# Substitutions in a minibinder against a VOC domain-containing protein

The target was a bacterial VOC domain-containing protein.

Target sequence: MTDDAVLPHTGAGAPTGSGYGLHHVQLAIPPGSEDECRRFYVGLLGLHEVRKPPALAARGGLWVRGDTLEIHLGVEDDFRPARKAHPGIVVRALDDLAERLGSAGVAVAWDDGFPGFRRFYSCDCVGNRLEFMTPEA

Starting binder sequence: MFEIEYDPKKSIIRIKKEGGELEVSEKLFRRFLKGWRRKRGLESLKEKDRRKAERDQRQMESLGFDDPKIIERVVEEVLER

This is the structural model for those sequences.
């Protein structure tokens, strides 16, 4: 968790040539799943938890951040993971991540249907679909 | 067509089919299987396990490896070996 989470995040999501940048993606999680999600997103994925603004902290959930990635895990009553919707996340050490997830008992589904990329799908601890990918050498 | 391999050192089941490959721990697959059989009326689950079974079922569906033919072959070739 960073000490300055209330300050604006100025990371790699800033707009570039197209005029658009991605600040974060929101995923839904069930009430009370924050510790499970922390173990997954911080422990397994290696992202850092950042402090939510005080006005938002009462809603539960957690925010995690990497170099060019920010995910907001928001509590949703009657949570049900989407079957198809998911973020696509570029990873430098894709095979290392697949090994870490597999060793932790997380299913890893490799897919060769995206030319130019190596990729696999997985799910987070509450069932949200995730896609991890890296350009082919 | 698909192939099934079991890695006993890691306790990982690998299911290879056209377009991709699933790697899943035996433990996770057995938990998924209990929920899958309950949905088909093959095995009763205790209430404390119901939420986990539903989550596991949706996970396998979203990953594209819930074809009954594949599941039954894993049972036959790996779990009942």
């Amino acid at each position: 968790m960073t000490d300055d989470a209330v300050l604006p995040h100025t990371g790699a999501g800033a707009p570039t040539g197209s005029g658009y940048g991605l600040h974060h993606v929101q995923l839904a999680i069930p009430p009370g799943s924050e510790d499970e999600c922390r173990r997954f997103y911080v422990g397994l994925l290696g992202l850092h938890e950042v402090r939510k603004p005080p006005a938002l902290a009462a809603r539960g959930g957690l925010w995690v951040r990497g170099d060019t990635l920010e995910i907001h895990l928001g509590v949703e009553d009657d949570f049900r993971p989407a079957r198809k919707a998911h973020p696509g996340i570029v990873v430098r050490a894709l095979d290392d991540l697949a090994e870490r997830l597999g060793s932790a008992g997380v299913a890893v589904a490799w897919d060769d249907g995206f030319p130019g990329f190596r990729r696999f799908y997985s799910c987070d601890c509450v069932g949200n679909r995730l896609e991890f990918m890296t350009p082919e050498a | 067509m698909f192939e099934i391999e079991y890695d006993p050192k890691k306790s990982i089941i690998r299911i290879k089919k056209e377009g991709g490959e699933l790697e899943v721990s035996e433990k996770l697959f057995r938990r998924f299987l209990k929920g899958w059989r309950r949905k088909r009326g093959l095995e009763s689950l205790k209430e404390k396990d119901r939420r986990k079974a539903e989550r596991d079922q949706r996970q396998m569906e979203s990953l594209g490896f819930d074809d009954p033919k594949i599941i039954e072959r894993v049972v036959e070739e790996v779990l009942e070996r």

Every structure, and every verdict on whether binding rose, fell or held steady, was computed rather than measured.

## 1. S25F + S62N

Binder S25, in strand 3, grazed target G105, while S62, in helix 2, hydrogen-bonded through its backbone to target R129. The predicted outcome was a loss of binding, so the starting design stayed. The candidate could not be placed reliably on the target, leaving no contacts to interpret.

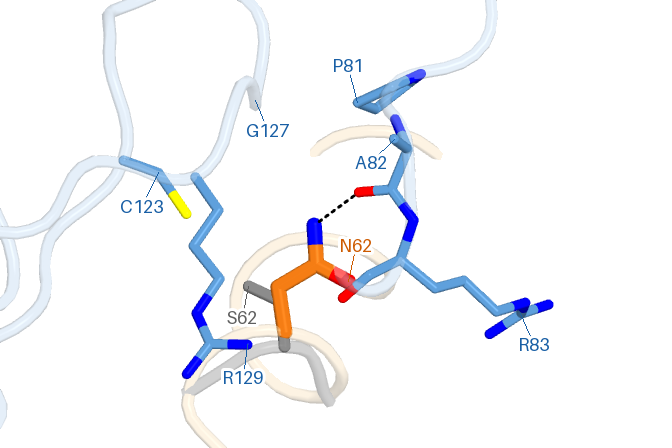
S62N near target R83, C123 and R129, with the old side chain gray, the new one orange and target residues blue. Each close-up shows one of several predicted models, with close polar atoms joined by dashes; the discussion ignores those that don't recur across predictions.

## 2. G20R

Binder G20, in strand 3, lightly touched target W110, D111 and D112. In the G20R variant, the modelled hold on the target was stronger, and the substitution was carried forward. Arginine formed a salt bridge with target D111, probably supplying a charge pairing that glycine could not.

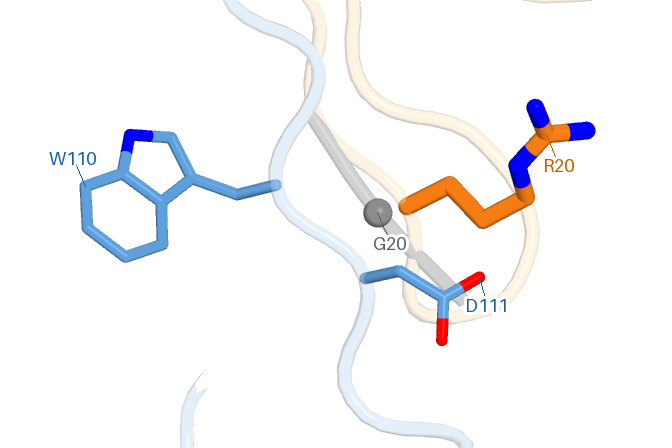
G20R beside target W110 and D111.

## 3. S25Y

Binder S25, which skimmed target G105, became tyrosine. Predicted affinity decreased relative to the best design so far, and serine stayed. Tyrosine lay against target G102 and S103 and hydrogen-bonded to S103. These added contacts did not explain the decline, though a bulky ring may have been costly to accommodate.

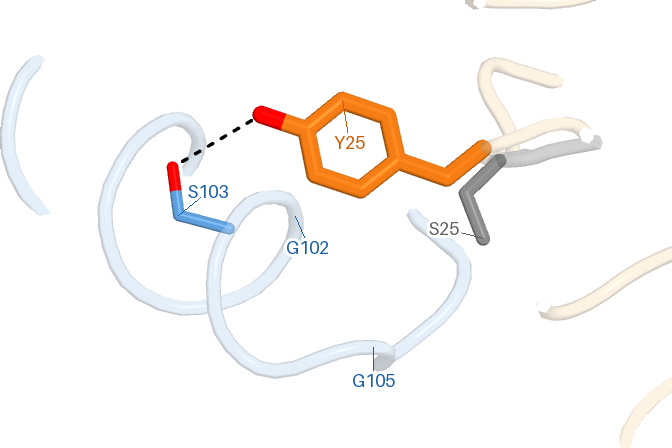
S25Y beside target G102, S103 and G105.

## 4. E23I + L63F

Binder E23, in strand 3, shared a backbone hydrogen bond with target V108 and rested against W110. Binder L63, in helix 2, contacted target A107, A109, Y121 and S122. In silico, affinity improved over the best design so far, and both substitutions were kept.

I23 preserved the backbone bond, while F63 met target A109, Y121, S122 and C123. The ring may have filled this largely nonpolar patch better, and isoleucine suits strands, but their contributions were not separated.

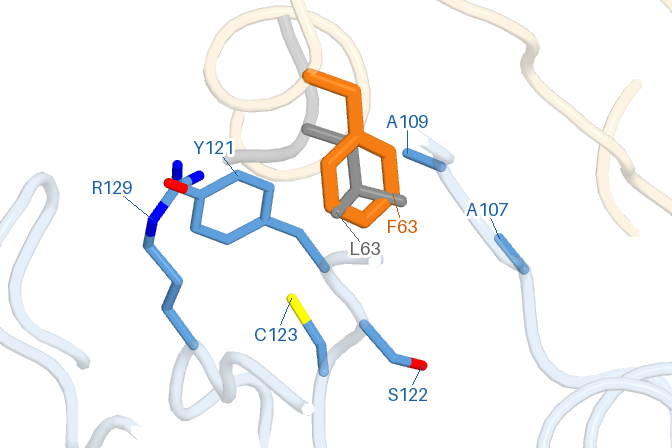
L63F among target A109, Y121, S122 and C123.

## 5. R20I

Binder R20 now rested against target D111. The computed outcome of R20I was a large loss of binding, so arginine stayed. Isoleucine only brushed target A109, W110 and D111. A long, positive side chain apparently suited this acidic neighborhood better than a branched hydrocarbon.

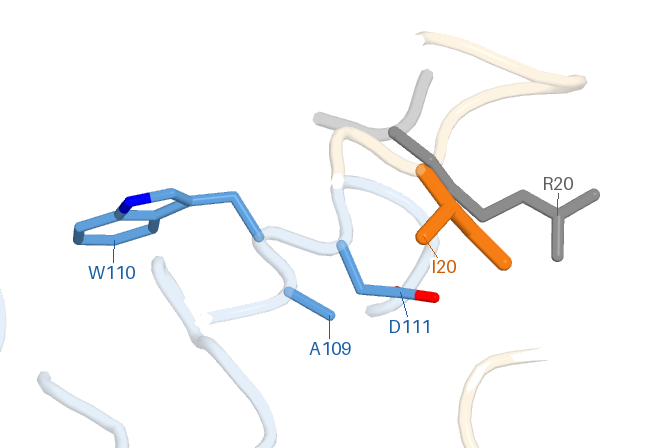
R20I near target A109, W110 and D111.

## 6. S25T + L28F + S62M

Binder S25 grazed target G105, L28 in helix 1 contacted target A107, and S62 hydrogen-bonded to target R129. This candidate's predicted hold was stronger, and all three substitutions were carried forward.

T25 made only faint contact, F28 stayed on target A107, and M62 lay against target C123 and R129. Broader nonpolar contact may have outweighed serine's lost hydrogen bonding, although no single substitution could be credited.

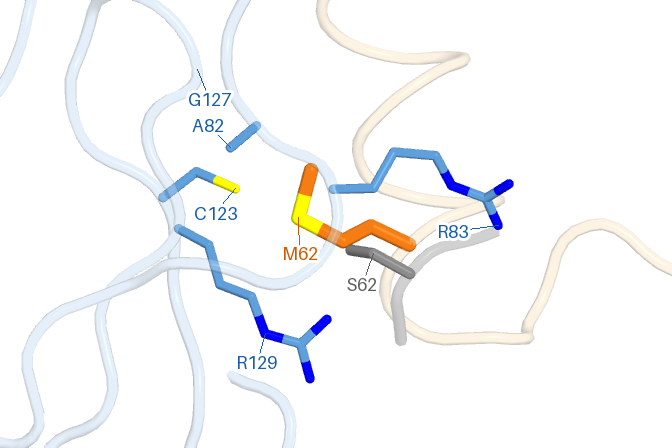
S62M near target R83, C123 and R129.

## 7. L22Y + T25L

In strand 3, binder L22 sat against target A109, and T25 skimmed target G102 and G105. Predicted affinity fell far below that of the best design so far, and the pair was discarded. No dependable bound arrangement emerged. Either larger side chain might have crowded the strand against the target.

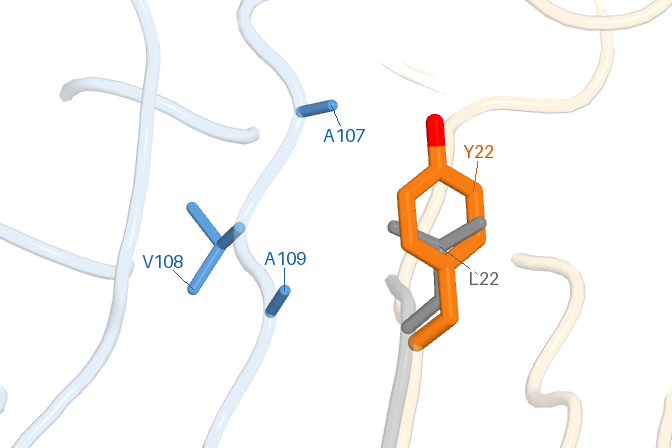
L22Y near target A107, V108 and A109.

## 8. G19K + T25H

Binder G19, in a loop, shared a backbone hydrogen bond with target D112, while T25 lightly touched target G102 and G105. In silico, affinity declined sharply, and neither substitution was kept.

K19 retained the bond and added contact with target D112, while H25 grazed target G105. The contacts left the loss unexplained; the loop may have needed glycine's flexibility, or position 25 a small residue.

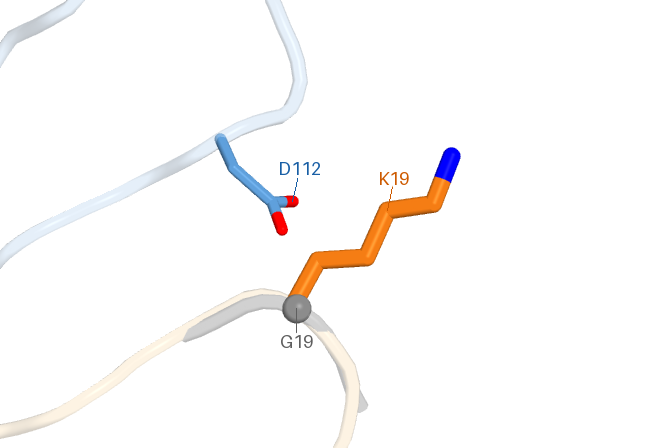
G19K beside target D112.

## 9. R20Q + R58N

Binder R20 by now only brushed target W110 and D111. Binder R58, in helix 2, leaned on target P81 and hydrogen-bonded to its backbone. The predicted outcome was a loss of binding, so both arginines stayed.

Q20 remained in faint contact, while N58 lost target P81 and merely grazed R83. Shorter reach at 58 or lost charge at 20 could have been responsible.

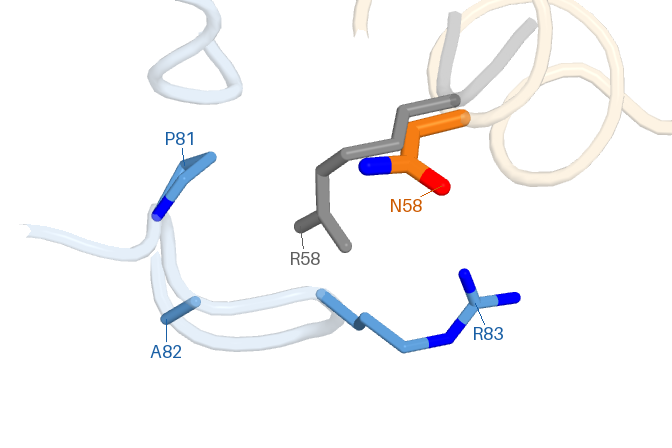
R58N near target P81, A82 and R83.

## 10. E21Q + L22F

Binder E21, in strand 3, paired backbone to backbone with target W110, and L22 contacted target A109. The modelled hold was much weaker, and the candidate was dropped.

Q21 kept the pairing and also lay against target W110, while F22 reached target A107 as well as A109. Despite the extra contacts, a ring at 22 may have fitted poorly, consistent with the candidate containing L22Y.

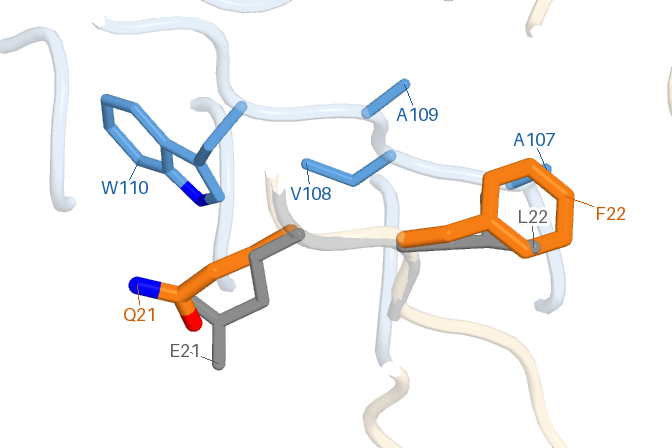
E21Q + L22F along target A107, V108, A109 and W110.

## 11. E21L

Binder E21, with its backbone bond to target W110, was replaced alone. Computed affinity decreased relative to the best design so far, and glutamate stayed. Leucine preserved the bond and settled against the tryptophan, so the contacts offered no clear reason for the decrease.

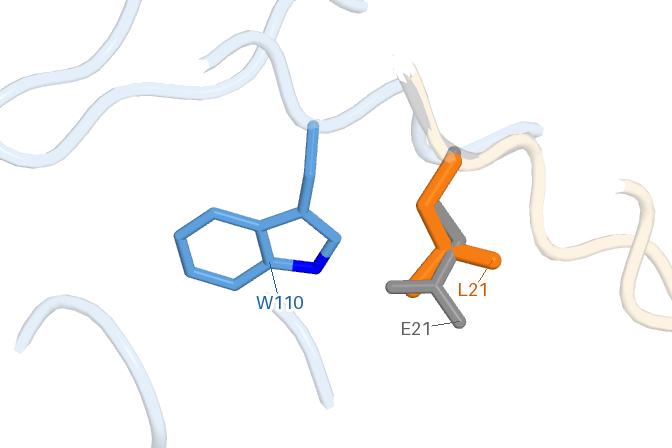
E21L beside target W110.

## 12. L22M + I23M

Binder L22 contacted target A109, while I23 bonded to the backbone of target V108 and touched W110. In silico, affinity declined steeply, and the pair was rejected.

M22 still met target A109, and M23 kept the backbone bond but lost target W110. Flexible methionines may have held the strand less firmly than the branched residues had.

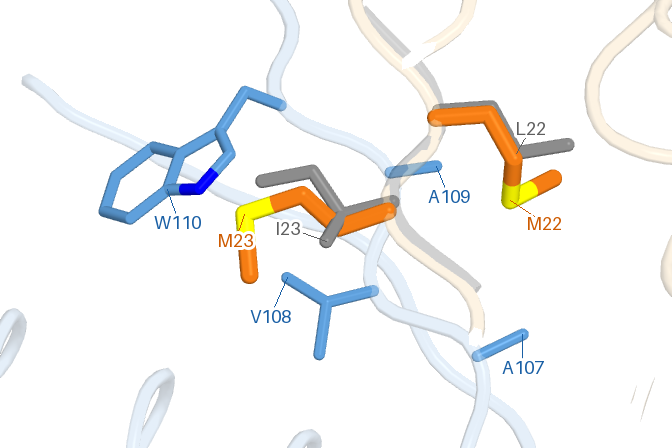
L22M + I23M along target V108, A109 and W110.

## 13. I12M + Q59T

Binder I12, in strand 2, had no lasting target contact, and Q59, in helix 2, rested on target C123. The predicted outcome was a gain in binding, and both substitutions were carried forward.

M12 reached target G102, and T59 maintained contact with target C123. Methionine's reach, or a more compact neighbor for the cysteine, may have helped.

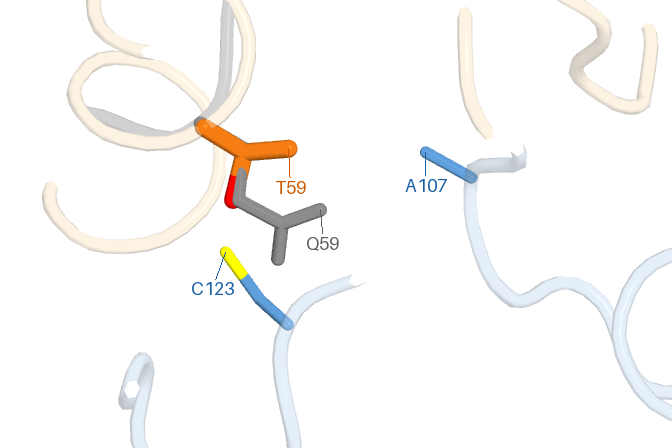
Q59T near target A107 and C123.

## 14. E21L

Binder E21, still paired with the backbone of target W110, became leucine in the updated design. The modelled hold was essentially unchanged, so glutamate stayed. Leucine again kept the pairing and leaned on the tryptophan. The contrast with candidate 11 suggested that its effect depended on the rest of the binder.

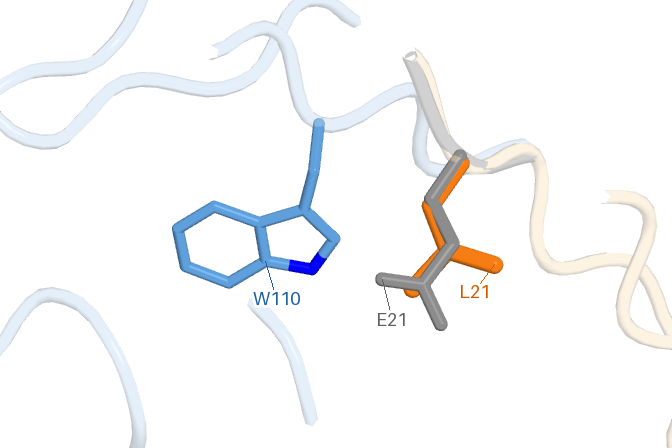
E21L next to target W110.

## 15. F28I

Binder F28, in helix 1, lay against target A107. With isoleucine, predicted affinity dropped far below that of the best design so far, and phenylalanine was retained.

I28 contacted target G105 and V106 instead. Although some contacts appeared elsewhere, binder K10 lost its salt bridge to target E99, M12 left target G102, and R55 lost its hydrogen bond to target C125. The substitution probably changed how the whole binder was seated.

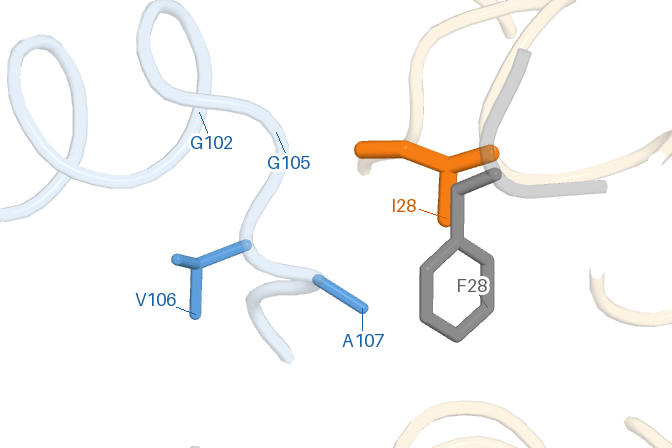
F28I near target G105, V106 and A107.

## 16. E21Y + L22V + F28T

Binder E21, L22 and F28 met target W110, A109 and A107, respectively. In silico, affinity declined, and none of the substitutions was kept.

Y21 lay against target W110 and V22 still touched target A109, but T28 left target A107 and hydrogen-bonded to the backbone of G105. Helix 2 gained a salt bridge to target E36 and lost one to R83. As with F28I, a beta-branched residue at 28 may have shifted the binder.

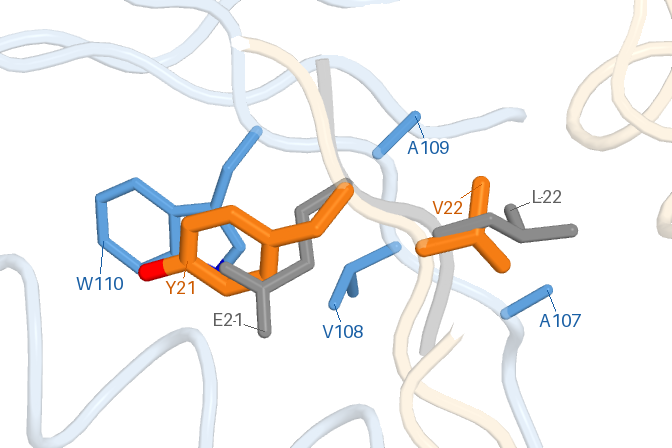
E21Y + L22V along target V108, A109 and W110.

## 17. E21L + I71V

Binder E21 paired with the backbone of target W110, whereas I71, in helix 3, made no persistent target contact. The computed outcome was a gain in binding, and both substitutions were kept.

L21 again rested on the tryptophan, and V71 stayed out of steady contact. Because E21L alone had been neutral in this same design, I71V appeared to make the difference, perhaps through the binder's internal packing. It was not tested without E21L.

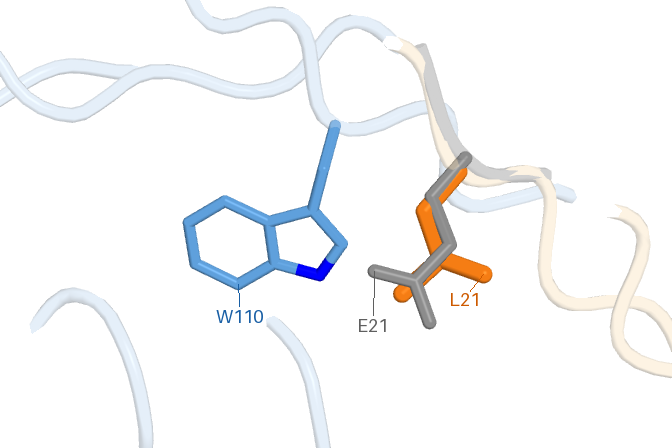
E21L alongside target W110.

## 18. L22A + E61H

Binder L22 sat against target A109, and E61, in helix 2, formed a salt bridge with target R83. The predicted hold was much weaker, and the candidate was discarded.

A22 only skimmed target V108 and A109, and H61 had no stable partner. Lost nonpolar contact, lost charge pairing or both probably accounted for the drop.

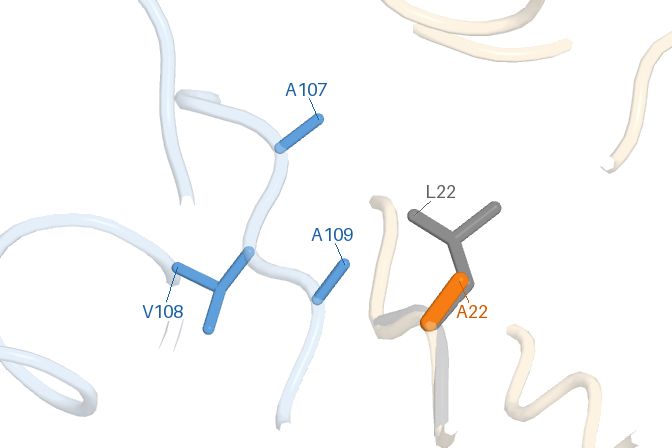
L22A near target A107, V108 and A109.

## What this target wants from a binder

Candidate 17 was the overall best, with far better predicted binding than the start. It carried I12M + G20R + E21L + E23I + S25T + L28F + Q59T + S62M + L63F + I71V.

Final binder sequence: MFEIEYDPKKSMIRIKKEGRLLIVTEKFFRRFLKGWRRKRGLESLKEKDRRKAERDQRTMEMFGFDDPKIVERVVEEVLER

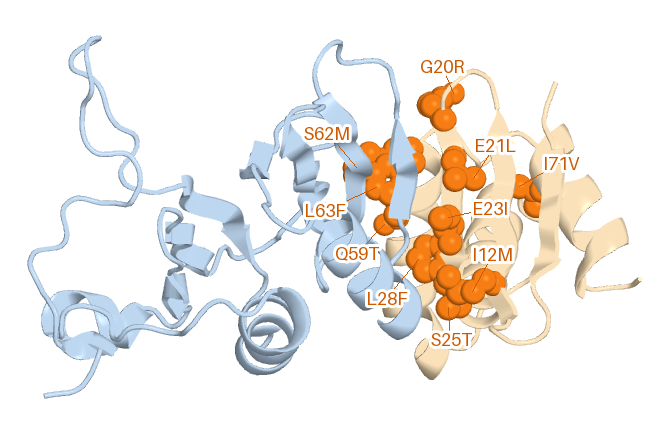
The final complex, with the target pale blue, the binder pale orange and side chains that differ from the start as orange spheres.

The predictions favored a binder whose G19, L21 and I23 paired backbone to backbone with target D112, W110 and V108. Along that stretch, they preferred arginine at 20 beside target D111 and leucine at 22 against target A109. Binder V24 and F28 covered target A107, while M12 reached target G102.

In helix 2, the favored design gathered T59 and the large nonpolar M62 and F63 around target C123. Binder K10, R51 and E61 formed salt bridges with target E99, E36 and R83, respectively, and binder R55 hydrogen-bonded to the backbone of target C125.

The predictions most directly disfavored isoleucine at binder positions 20 and 28 and tyrosine at 25. Combined substitutions also argued, less conclusively, against other bulky residues at 25 and against replacing G19, L22, R58 or E61. Overall, they favored side chains matched to their site in size, shape and charge, and added contacts alone did not ensure better predicted binding.